# Nanobody edits against a Streptosporangiaceae polyketide cyclase/dehydrase/lipid transport protein

Target, possibly one domain of the protein: MHFETTIDIDAPLERIWRVMTDIARWPAFMPTVTSVERLGDGPPALGGRIRIKQPGLPALLWRVTEFDEGSSFGWRSAGAGLTTVAGHTLTPRTAGASLRLTIDQSGPAAPLIGLLTKGRTTRYVRTEAESIKRRCEG

Starting nanobody (VHH): EVQLVESGGGLVQAGGSLRLSCAASGFTVRNSIVGWYRQAPGKQRVVVASILPLDLLYYPDSVKGRFTISRDNAKNTVYLQMNSLKPEDTAVYYCAKLDIEEKFKLHWGQGTQVTVSS

Co-folded model of the target and the binder:
Amino acid sequence: MHFETTIDIDAPLERIWRVMTDIARWPAFMPTVTSVERLGDGPPALGGRIRIKQPGLPALLWRVTEFDEGSSFGWRSAGAGLTTVAGHTLTPRTAGASLRLTIDQSGPAAPLIGLLTKGRTTRYVRTEAESIKRRCEG
Amino acid sequence: EVQLVESGGGLVQAGGSLRLSCAASGFTVRNSIVGWYRQAPGKQRVVVASILPLDLLYYPDSVKGRFTISRDNAKNTVYLQMNSLKPEDTAVYYCAKLDIEEKFKLHWGQGTQVTVSS
Repeated sequence: MHFETTIDIDAPLERIWRVMTDIARWPAFMPTVTSVERLGDGPPALGGRIRIKQPGLPALLWRVTEFDEGSSFGWRSAGAGLTTVAGHTLTPRTAGASLRLTIDQSGPAAPLIGLLTKGRTTRYVRTEAESIKRRCEG
Repeated sequence: EVQLVESGGGLVQAGGSLRLSCAASGFTVRNSIVGWYRQAPGKQRVVVASILPLDLLYYPDSVKGRFTISRDNAKNTVYLQMNSLKPEDTAVYYCAKLDIEEKFKLHWGQGTQVTVSS
């Protein structure tokens, strides 16, 4: 399963990047994230581990697998039957930046949950984008 | 402990029918996500039917209209009715239960062989 969405944000790219990568603050403004716990002592970039709780899901461990400062970051959560990979990409615009969020799910459990959770997954990704936009522009 | 035991496999001629059973213990099938998978020799396991809470059903196009998943909550059993069988349906068939709270773990049965002769 693959889903992506793009949203334009009218704020300096550096502000968008800071809001987006300060993951510990997400629960304060993002209704689809209940809690965030950073694990280990690695950098907030590549190799970082984060436990994230979202409504209707168990707390999941995410590892940062891609981190290109000011441009993109991605992370992966792998359970026994499902692997989820999420990407965040900023592209500069004349005024502000365009944020592209992607999510990919694979593994033997993916076909079982696709129909049940497709609407929720899509809504959560869109809400993440809108929340970042609102936080950056307000 | 979650256990699933498949039965009902065997040899059947093309065009025939077979009903597989998946007897479950350690959980109730009524409110569970259960799927039937099959694995042909040298291939990966692929889903051929799933049943979700509130009797939401899924079938891939390759079996839609021929296969029917159902459950009997009183017997805690999930069934796969397979009609109009073809030689390409030959595989080991597995029942699986999805545990979202265990990080999307799948609990598998031991499998039952279905062989469709031409």

The site was largely nonpolar, formed by a target helix at P111–T117, the loop residues P108 and A109 before it, and the loop-and-strand segments G56–L60 and G79–L82. The nanobody's CDR1, CDR2 and framework lay around the helix, while CDR3 also reached both segments. Residues are numbered sequentially along each chain, not by an antibody scheme.

All structures and binding outcomes here were computed, and none was measured. Each mutant was made from the best design so far, called the template, and compared with it.

## 1. L56R and I100F

Binder L56 in CDR2 had no stable contact, and I100 in CDR3 rested on target P58. Predicted binding was stronger, and this mutant became the template. F100 reached target L57, P58, I113 and L116, while R56 only grazed the helix. The ring probably helped by bridging loop and helix, though neither edit was tested alone.

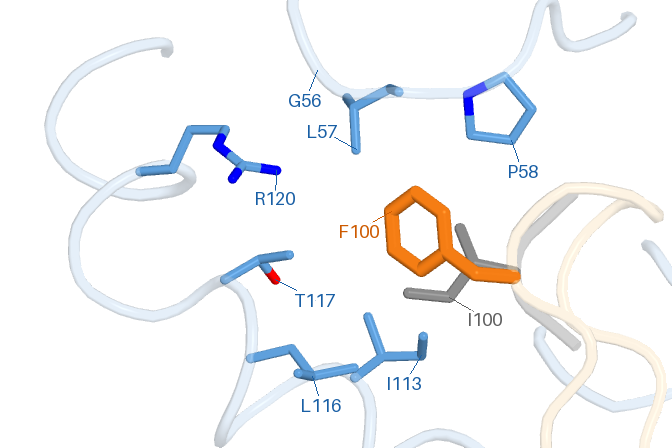
I100F, with the old side chain gray, the new one orange, and target residues including L57, P58, I113 and L116 blue. The close-ups each come from a single predicted structure, whose polar contacts are dashed; only those that persist from model to model count as bonds in the text.

## 2. L98I and E101L

In CDR3, L98 lay against target L112 and I113, and E101 brushed target P58. The mutant had weaker predicted binding and was dropped. I98 kept L112 but lost I113, and L101 gained nothing. Branching nearer the backbone may have fitted the helix less well.

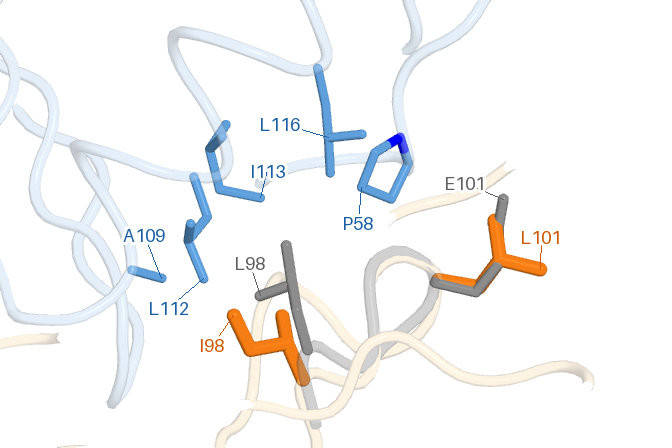
L98I and E101L beside target P58, L112 and I113.

## 3. S50D and L106I

Binder S50 in CDR2 lightly touched target L112 and L115, while L106 in CDR3 sat on target P108 and A109. Predicted binding was far weaker, so the template stayed. No reliable pose emerged. A carboxylate beside leucines could be costly, as could a differently branched side chain at 106.

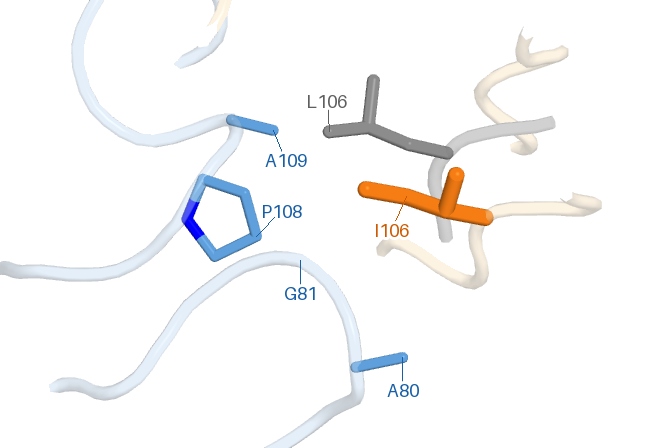
L106I near target A80, G81, P108 and A109.

## 4. F104N and K105H

In CDR3, F104 nestled among target P58, L60, L82 and I113, and K105 leaned on target A80. These edits made predicted binding much weaker and were discarded. The nanobody could not be placed with confidence. Trading a large ring for a small amide in a nonpolar hollow was a plausible cause, although K105H may have contributed.

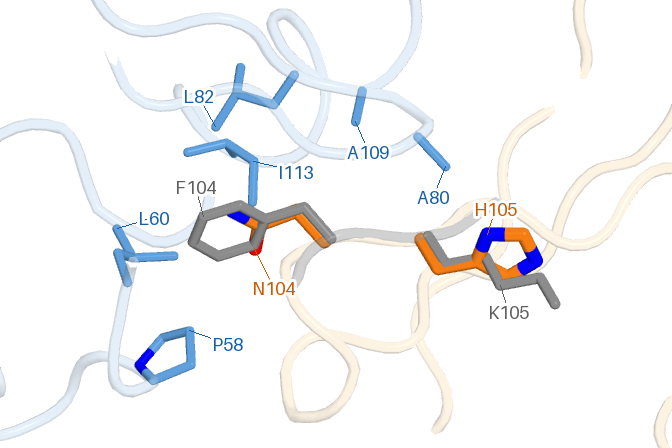
F104N and K105H with target P58, L60, A80, L82 and I113.

## 5. F100V and K103Q

Binder F100 spanned target L57, P58, I113 and L116, and K103, also in CDR3, lay along target L60. Predicted binding was about the same, and the template was retained. V100 only skimmed P58 and L116, while Q103 still met L60. The contacts did not explain why losing the ring cost so little.

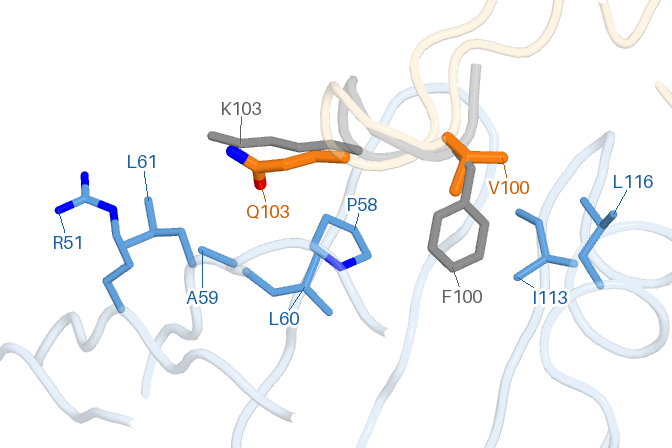
F100V and K103Q near target P58, L60, I113 and L116.

## 6. F100I and K103G

These edits again replaced the binder's ring between the target loop and helix, and its lysine on target L60. With little change in predicted binding, the template stood. I100 held only target L116, and G103 lightly touched target P58, A59, L60 and G79. A long side chain at 103 appeared dispensable.

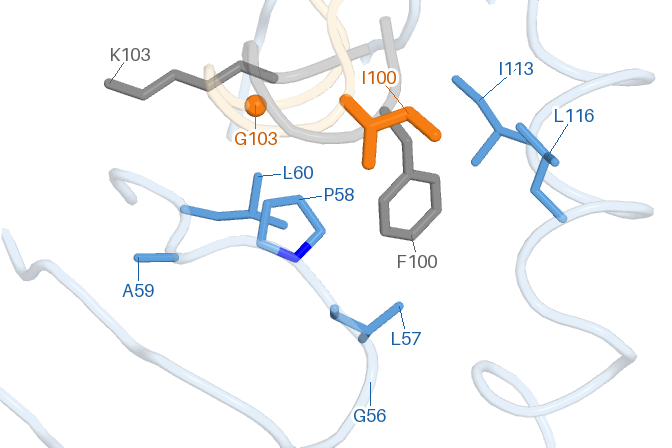
F100I and K103G beside target P58, A59, L60 and L116.

## 7. F100I and K103A

Isoleucine once more replaced the bridging F100, and alanine replaced K103, which had contacted target L60. Predicted binding again held roughly level, and neither edit was kept. I100 rested on target L116, and A103 made the same light contacts as glycine. Either both positions were tolerant, or removing the lysine offset losing the ring.

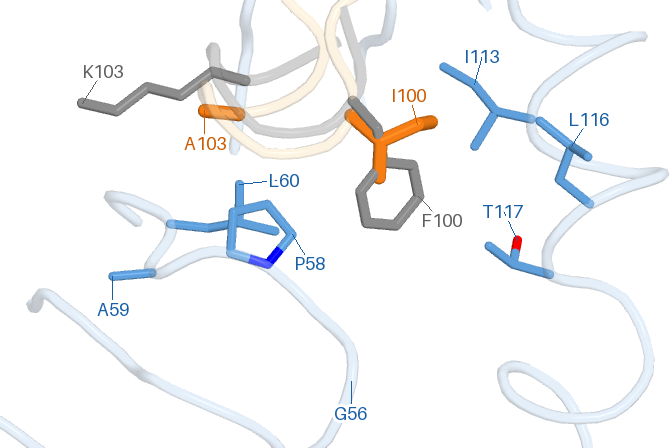
F100I and K103A beside target P58, A59, L60 and L116.

## 8. L52M and F104Y

Binder L52 in CDR2 touched target L115 and L116, and F104 occupied the hollow lined by target P58, L60, L82 and I113. The pair gave stronger predicted binding and entered the template. M52 lay on target L112 and L116. Y104 preserved the ring's contacts and made a backbone-to-backbone hydrogen bond with target G81, as F104 had in the starting design. Flexible methionine or a better-seated ring could have accounted for the gain.

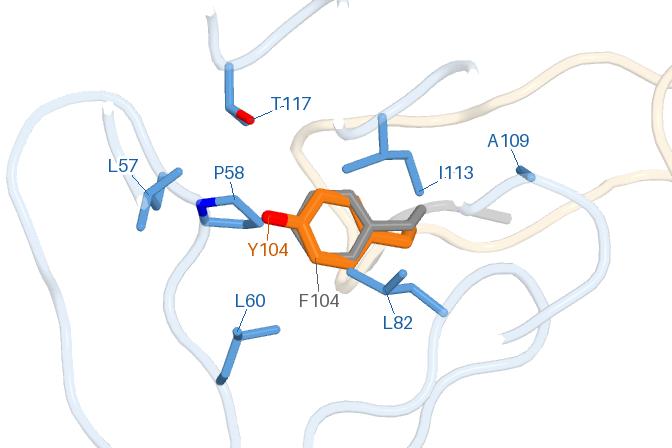
F104Y among target P58, L60, L82 and I113.

## 9. R56Q and Y58S

In CDR2, R56 grazed target L115 and L116, while Y58 covered target P111, L112 and L115. Predicted binding became far weaker, leaving the template as it was. Q56 had no lasting contact, and S58 kept only L115. The framework's contacts also shifted, with binder V47 losing its backbone hydrogen bond to target P108. The tyrosine may have steadied the nanobody on the helix.

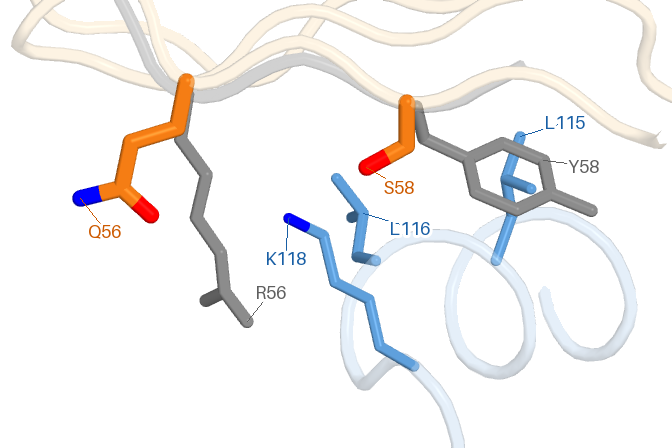
Y58S and R56Q near target L115, L116 and K118, with the old binder laid onto the new pose.

## 10. R56H and Y104A

Binder R56 sat at the edge of target L115 and L116, and Y104 filled the hollow and bonded to target G81. Much weaker binding was predicted, and the mutant was set aside. There was no dependable pose to inspect, but alanine would probably have left the hollow empty.

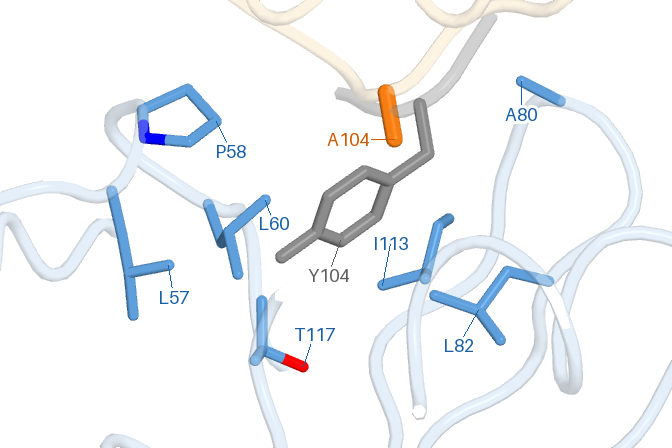
Y104A among target P58, L60, L82 and I113.

## 11. R56L and L106V

Binder R56, in light contact with the helix, reverted to leucine, and valine replaced L106, which had lain on target G81 and P108. Predicted binding was far weaker, and neither edit was carried forward. The model found no convincing pose. Since the starting design had docked with L56, suspicion fell more on the short valine, though it was not isolated.

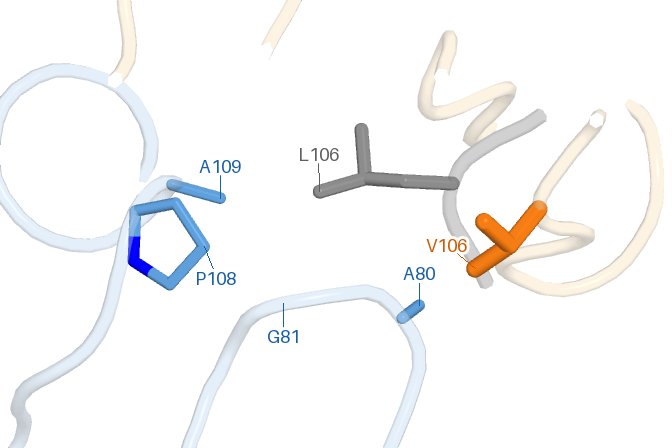
L106V near target A80, G81, P108 and A109.

## 12. Y104N and L106D

Binder Y104 occupied the hollow, with L106 nearby on target G81 and P108. The result was much weaker predicted binding, and the template remained. The complex could not be modelled confidently. An amide and a carboxylate would likely have shed water here with few polar partners in return.

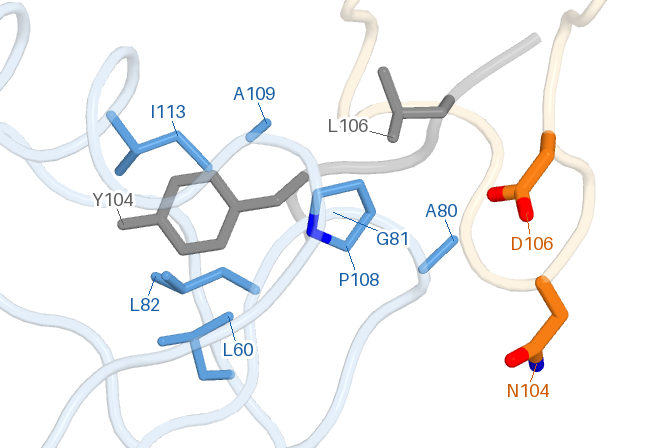
Y104N and L106D near target L60, G81, L82 and P108, with the mutant laid onto the earlier design's pose.

## 13. K103L and Y104E

Binder K103 touched target L60, which also lined the hollow around Y104. This mutant was rejected, its predicted binding far weaker. L103 stayed on L60, but E104 lost the hollow and the G81 bond, merely brushing target A80. Binder M52 also lost target L116. As with asparagine and alanine, the missing ring at 104 seemed the likeliest cause.

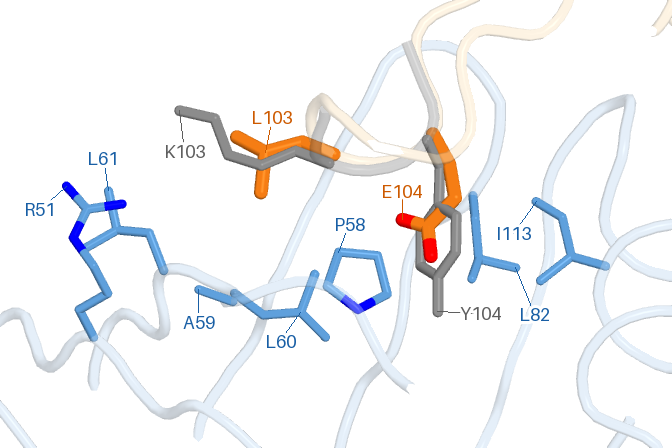
Y104E and K103L with target P58, L60, L82 and I113.

## 14. Y58R and L106T

Binder Y58 lay across target P111, L112 and L115, and L106 met target G81 and P108. Predicted binding came out much weaker, so the template was kept. R58 held only L115, T106 scarcely reached target P108 and A109, and binder V47 lost its backbone bond. Both edits thinned the nonpolar packing, and either could have been responsible.

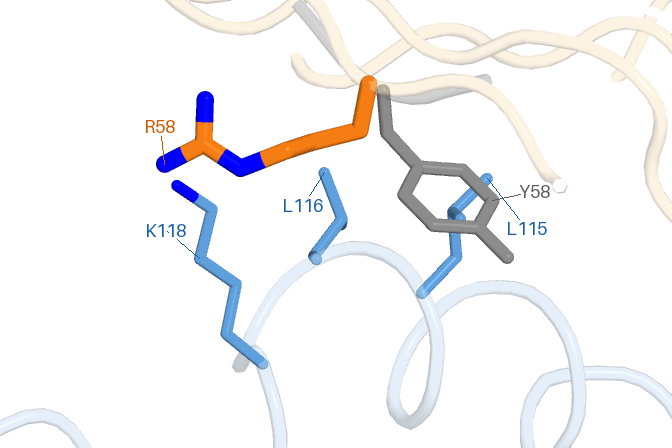
Y58R near target L115, L116 and K118, with the old binder laid onto the new pose.

## 15. E101M and K103A

Binder E101 only skimmed target P58, and K103 rested on target L60. Predicted binding grew stronger, and both edits joined the template. M101 settled against target L57 and P58, while A103 lightly touched target P58, A59, L60 and G79. Methionine may have reached surface that leucine had missed in mutant 2, and removing two charges beside a nonpolar loop may also have helped.

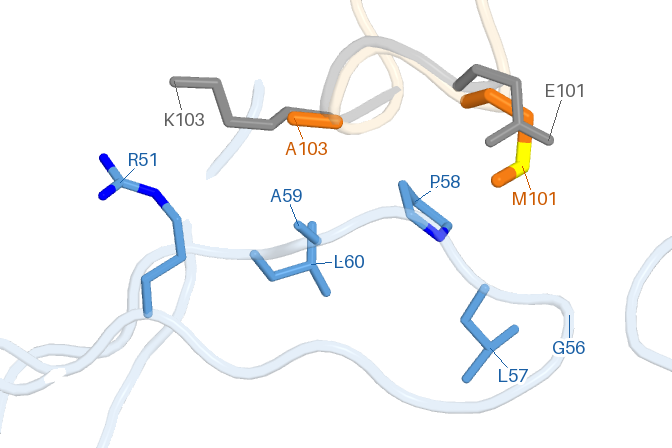
E101M and K103A beside target L57, P58, A59 and L60.

## 16. F100I and A103G

Binder F100 now contacted target P58, L116 and T117, and A103 grazed target P58, A59, L60 and G79. Weaker predicted binding followed, and the edits were dropped. I100 retained only L116, and G103 lost A59. Glycine and alanine had fared alike in mutants 6 and 7, so losing the ring probably mattered more, perhaps because no lysine removal offset it here.

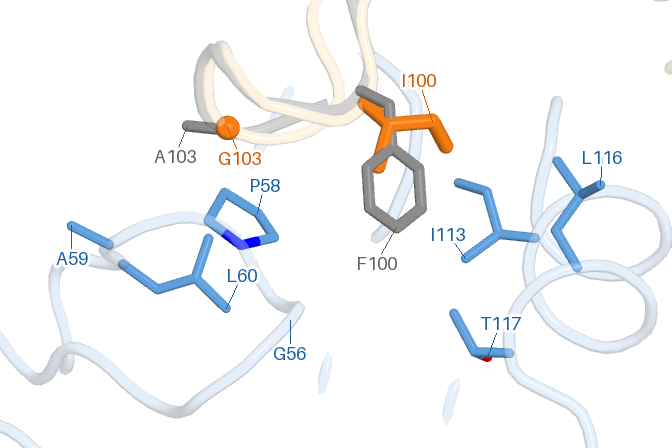
F100I and A103G near target P58, A59, L60, L116 and T117.

## The final design

Mutant 15 was the best overall, carrying L52M, L56R, I100F, E101M, K103A and F104Y. Its predicted binding was far stronger than the starting nanobody's, and its interface was modelled with confidence.

Final sequence: EVQLVESGGGLVQAGGSLRLSCAASGFTVRNSIVGWYRQAPGKQRVVVASIMPLDRLYYPDSVKGRFTISRDNAKNTVYLQMNSLKPEDTAVYYCAKLDFMEAYKLHWGQGTQVTVSS

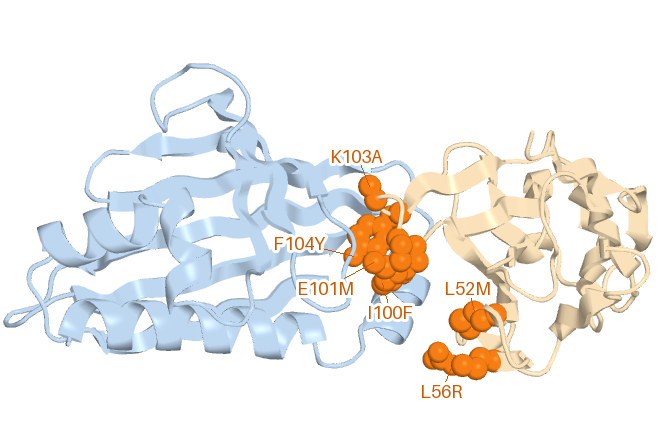
The final complex, with the target pale blue, the binder pale orange and the side chains that differ from the start as orange spheres.

## What the target wanted from a binder

The predictions favored broad nonpolar coverage. In CDR3, this meant an aromatic ring at 104 among target P58, L60, L82 and I113, and leucines at 98 and 106 on target L112 and P108, respectively. The best combination added phenylalanine at 100 between loop and helix, methionine at 101 on target L57 and P58, and alanine at the fairly tolerant position 103. In CDR2, M52 and Y58 covered the helix, while backbone hydrogen bonds joined binder V47 to target P108 and binder Y104 to target G81.

The predictions disfavored small or charged replacements for the rings at 58 and 104, β-branched or polar residues at 106, and aspartate at 50. Because every mutant carried two edits, these preferences were inferences, best supported at 104 and 106, where several different replacements accompanied large predicted losses.